Mutating a nanobody against a bacterial DUF985 protein

The starting design was a nanobody modelled against a bacterial DUF985 domain-containing protein, touching it with all three CDRs and some framework.

Target: MDFKTPSIKELFASLDLEPHVEGGYYRRTYQSDNMVTTTGGQRYRMTSIYYLWTKDSPIGHFHLNHSDIVHYYHLGDAIAYSLIFPDGTLETIMMGSDVVAGECLQLHVPGGVWKASRLMVGSTGFGLISEAVSPGFDYADMQLGDRQKLSARFPEHSVLVEKLTRG

Starting nanobody: QVQLVESGGGLVQAGGSLRLSCAASGYTSSSIEVGWFRQAPGKEREGVAAMMADSGSALYADSVKGRFTISRDKGKNTVYLQMDSLKPEDTATYYCAAIVFPKGQFGKRHWGQGTQVTVSS

Numbering is sequential along each chain. CDR2 lay against target V21, E22 and the patch around Y139, CDR3 followed the target strand from Y26 to Q31, and CDR1 reached both regions. All structures and outcomes here were computed, with each verdict resting on a prediction of the interface rather than a measurement.

The first design, D54->L + L59->F + F106->L, improved the modelled interface greatly and became the running best. In CDR2, L54 traded a hydrogen bond to target Y44 for packing against M35, R43 and Y44, while F59 kept target Y139 and M142 and added V21 and L144. In CDR3, L106 retained the old contacts. Better hydrophobic coverage is a plausible reason, though no mutation was tested alone.

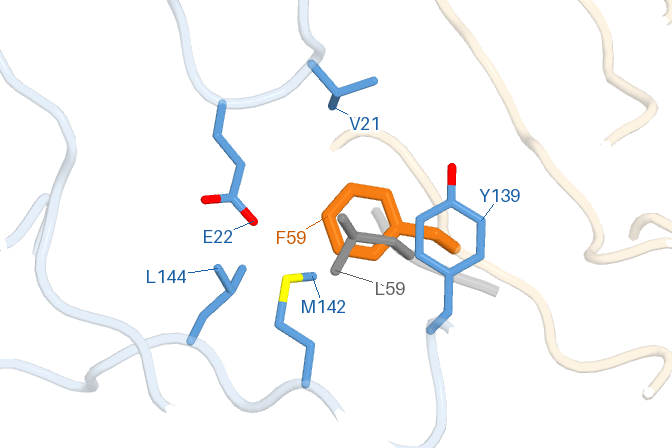
L59->F beside target V21, E22, Y139, M142 and L144, with the old side chain gray, the new one orange and target residues blue. Each close-up shows one of several predicted models, with close polar atoms joined by dashes; some don't hold up in repeat predictions, and the text doesn't count them.

With G56->D + Q105->K, the modelled interface deteriorated. CDR2 position 56 had no stable contact before or after, and CDR3 position 105 lost only a glancing touch on target T29. Binder M52 and I99 lost some packing, but the mutated residues' own contacts explain little.

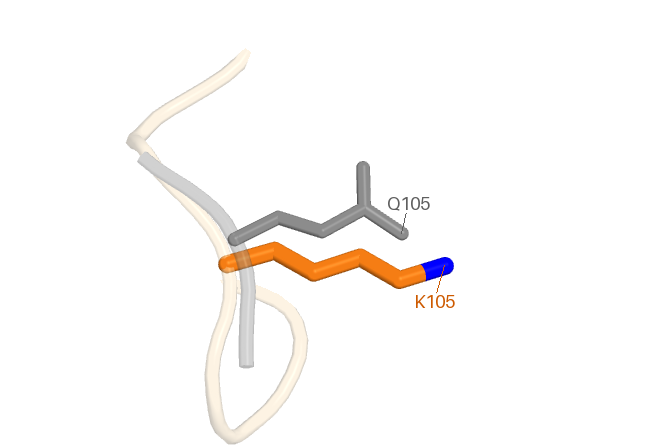
Q105->K, with no target residue near enough to draw.

I99->S improved the modelled interface and was carried forward. This CDR3 residue stopped leaning on target R28 and hydrogen-bonded to Y26. Binder E33 also bonded to target Y26, and framework F37 settled against target P19 and H20. A small polar residue may have allowed a closer fit, outweighing lost salt bridges to target R28 and E18.

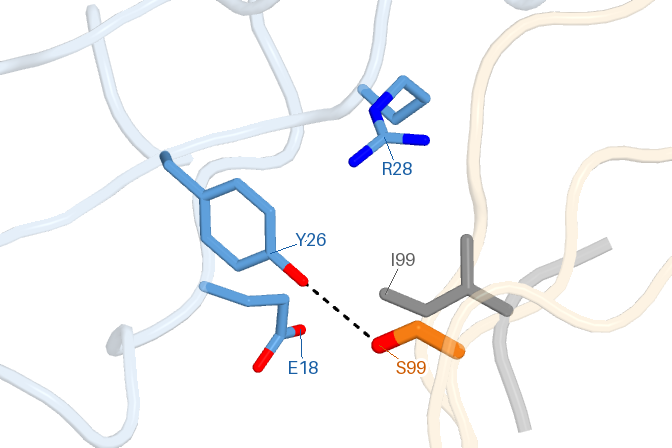
I99->S with target E18, Y26 and R28.

The CDR1 pair S31->I + I32->Y improved the modelled interface, giving a new running best. Y32 kept the packing against target R28 and added a hydrogen bond to Y26, which binder E33 and R109 stopped bonding to. Position 31 went from grazing target Q31 and Y44 to no lasting contact. The tyrosine offered both a ring and a hydroxyl, but its share cannot be separated out.

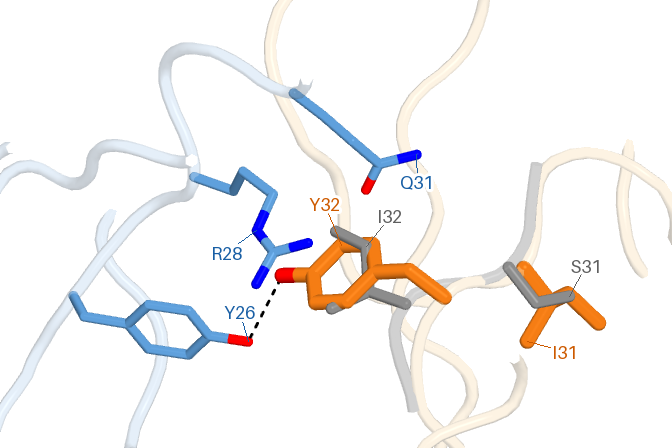
S31->I + I32->Y with target Y26, R28 and Q31.

After Y32->P, the modelled interface deteriorated sharply. The contacts with target Y26 and R28 vanished, and binder E33 and F37 lost packing too. Proline lacks tyrosine's reach and may also have bent CDR1.

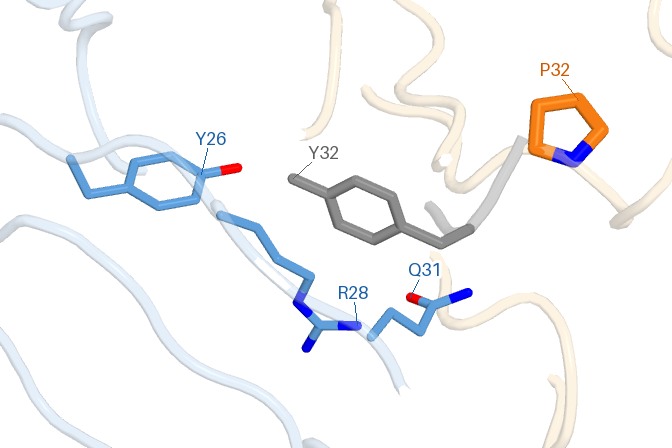
Y32->P with target Y26, R28 and Q31.

M52->F + S55->Y + F59->V, all in CDR2, made the modelled interface deteriorate badly. F52 kept methionine's partners, target F137, D138 and Y139. Y55 gave up the hydrogen bond to target D138 for contacts with G41 and Q42, and V59 no longer reached target V21, M142 or L144. Uncovering that hydrophobic patch probably hurt, though any of the mutations could have contributed.

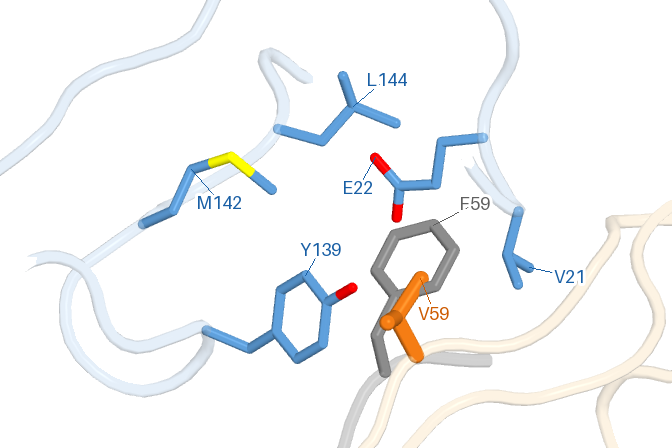
F59->V with target V21, E22, Y139, M142 and L144.

Next came F101->H + G107->W in CDR3, and the modelled interface deteriorated greatly. H101 lost target T29. W107 lay against target E18, Y26, R27 and R28, but without glycine's backbone hydrogen bonds to R27 and R28, and binder L106 came off the strand. The added bulk apparently could not replace what was lost.

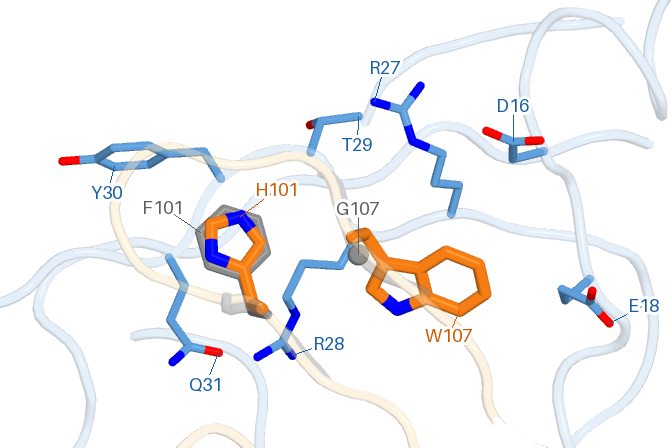
F101->H + G107->W with target E18 and R27 through Q31.

A50->G + L54->R left the modelled interface essentially unchanged, so the running best stood. In CDR2, G50 only brushed target V21 and Y139, where alanine had packed, and R54 kept target M35 but lost R43 and Y44. Both positions seem to have some latitude.

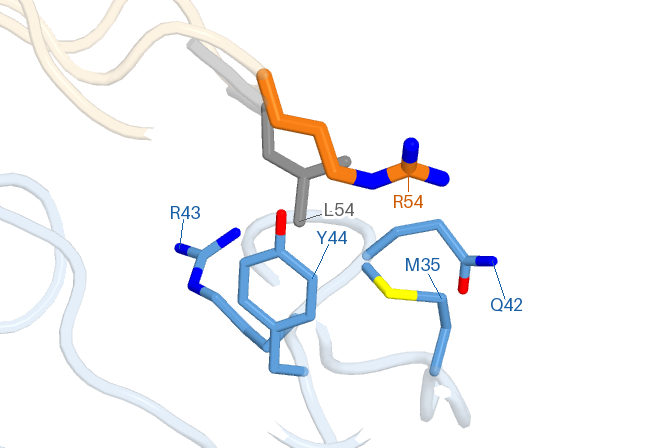
L54->R with target M35, Q42, R43 and Y44.

Under F101->L + R109->K, the modelled interface deteriorated. Like histidine, L101 held target R28, Y30 and Q31 but missed T29. Further along CDR3, K109 still lay against target E18, with a backbone hydrogen bond there in place of arginine's bond to the P19 backbone. Either the phenyl ring or the guanidinium group may have been missed.

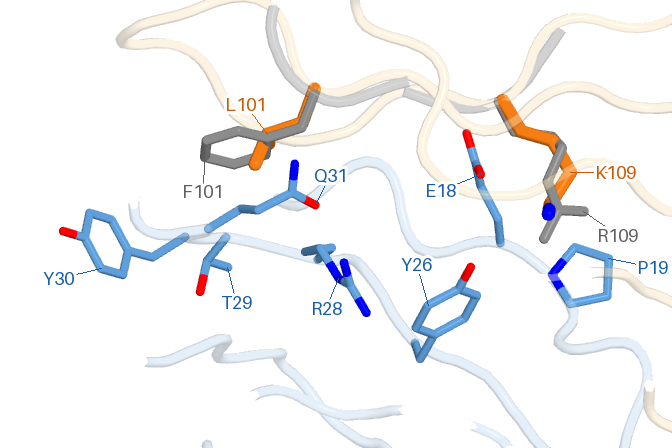
F101->L + R109->K with target E18, P19, Y26 and R28 through Q31.

With Y32->F + L106->M, the modelled interface held about level, and neither mutation was kept. F32 still rested on target R28, while binder E33 took over the hydrogen bond to target Y26. M106 kept target R27 and T29 and also reached target Y50. This suggests that the ring at binder position 32 matters more than its hydroxyl.

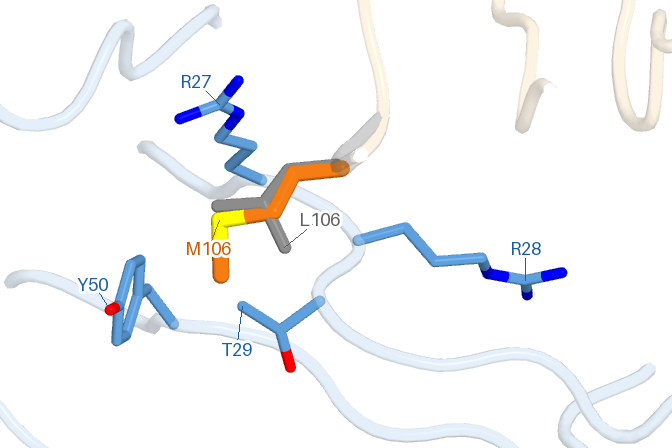
L106->M with target R27, R28, T29 and Y50.

G107->L alone caused the modelled interface to deteriorate severely. The backbone hydrogen bonds to target R27 and R28 disappeared, leucine found no stable partner, and binder L106 lost target T29. A new salt bridge from binder K103 to target D33 did not compensate. A side chain here probably holds the loop away from the strand.

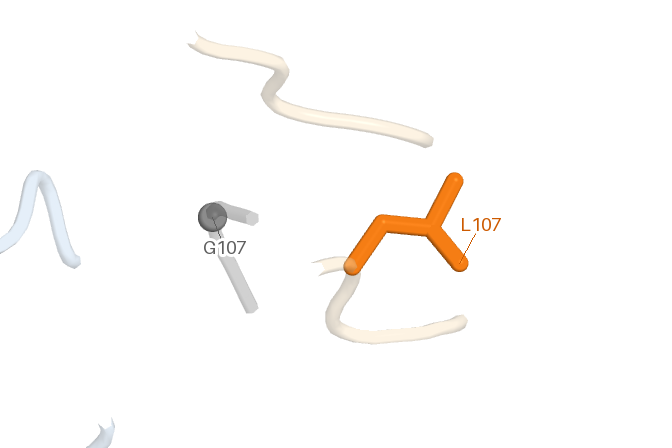
G107->L, with the old binder laid onto the new pose and no target residue near enough to draw.

When A50->P was tried, the modelled interface deteriorated steeply. Proline kept target Y139 but lost V21. Binder F37 also left target P19 and H20, and binder Y32 lost its bond to target Y26. Since glycine had been tolerated here in a paired design, backbone distortion seems a likelier cause than the lost local contact.

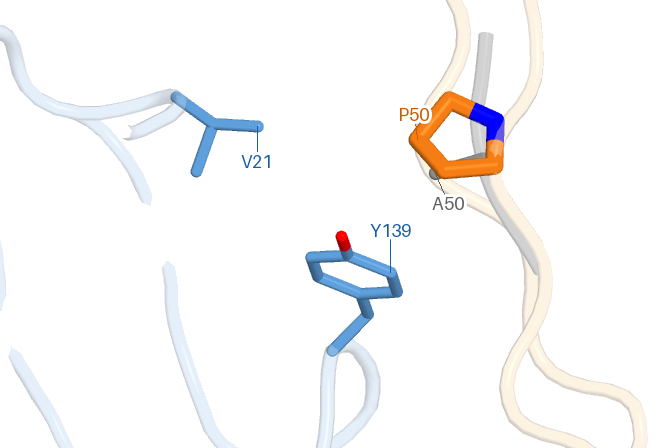
A50->P with target V21 and Y139.

G107->Q made the modelled interface deteriorate. Glutamine merely grazed target R27, and the backbone hydrogen bonds were gone again. Aromatic, aliphatic and polar replacements had all broken this pairing, which points to a need for glycine's small size or flexibility.

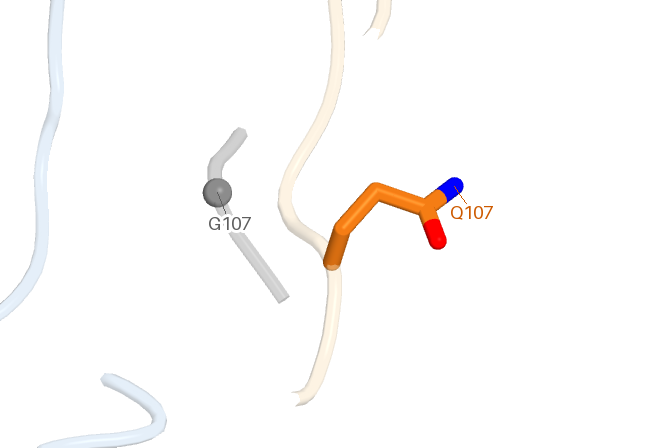
G107->Q, with the old binder overlaid on the new pose and no target residue close enough to show.

With S99->R, the modelled interface deteriorated heavily. In the running best, serine only skimmed target Y26, whereas arginine packed against target E18 and Y26, formed a salt bridge with E18 and bonded to the P19 backbone. Binder R109 lost its own bond to that backbone, so the newcomer may have crowded an occupied site.

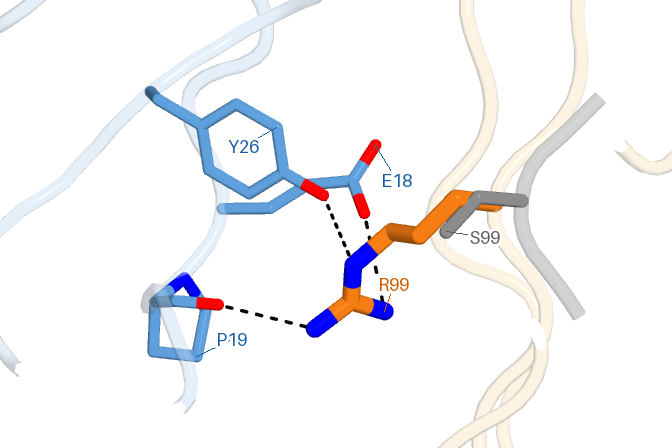
S99->R with target E18, P19 and Y26.

For E33->H + M52->R + S99->Y, the modelled interface deteriorated drastically. Binder E33 in CDR1 had hydrogen-bonded to target Y139, binder M52 had covered target F137 through Y139, and S99 had sat lightly by target Y26. The variant could not be placed reliably, so there are no new contacts to explain the result.

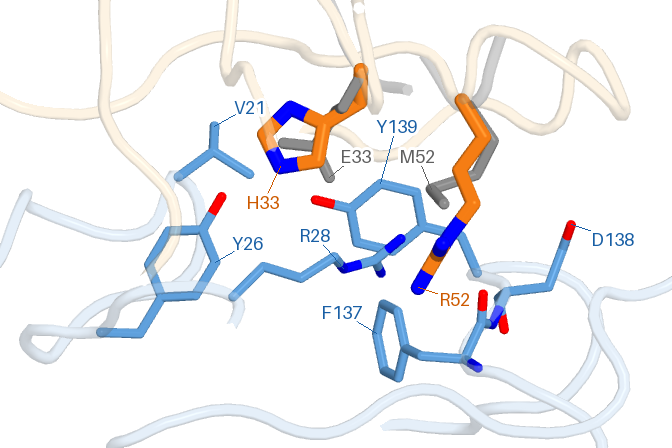
E33->H + M52->R, laid onto the earlier design's pose, with target V21, Y26, R28 and F137 through Y139.

R109->P led the modelled interface to deteriorate. Proline still touched target E18 but could not donate the hydrogen bond to the P19 backbone. Binder L106 also left target R27 and T29, hinting at a wider shift in CDR3.

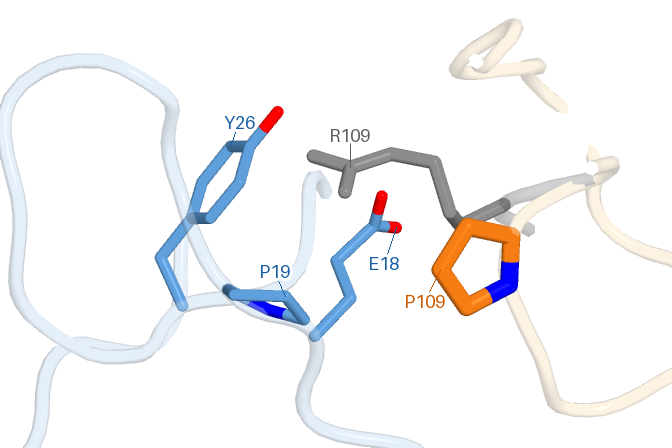
R109->P with target E18, P19 and Y26.

The best design overall carried S31->I + I32->Y + D54->L + L59->F + I99->S + F106->L. Its modelled interface was confidently predicted and greatly improved over the start.

Final nanobody: QVQLVESGGGLVQAGGSLRLSCAASGYTSSIYEVGWFRQAPGKEREGVAAMMALSGSAFYADSVKGRFTISRDKGKNTVYLQMDSLKPEDTATYYCAASVFPKGQLGKRHWGQGTQVTVSS

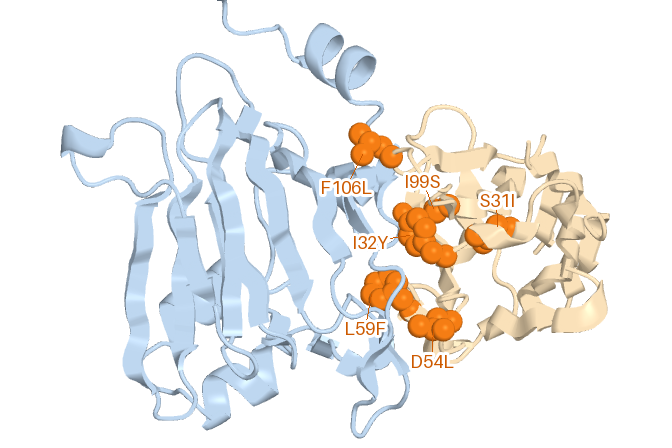
The final complex, with the target pale blue, the binder pale orange and side chains that differ from the start as orange spheres.

Along the target strand from Y26 to Q31, the predictions favor a binder with G107 for backbone pairing, phenylalanine at 101, an aromatic ring at 32 and a hydrophobic residue such as leucine or methionine at 106. Near target E18, P19 and Y26, they favor a small serine at binder position 99 beside R109, supported by framework F37 and W111.

Around target Y139, they favor a large hydrophobe such as phenylalanine at binder position 59, with binder A50 and M52 packing alongside, E33 hydrogen-bonding to that tyrosine, and S55 and S57 bonding to target D138. Leucine suits binder position 54, though that site appears more tolerant. They disfavor side chains at 107, bulk at 99, and proline at 32, 50 or 109, even where the change brings a new salt bridge or hydrogen bond.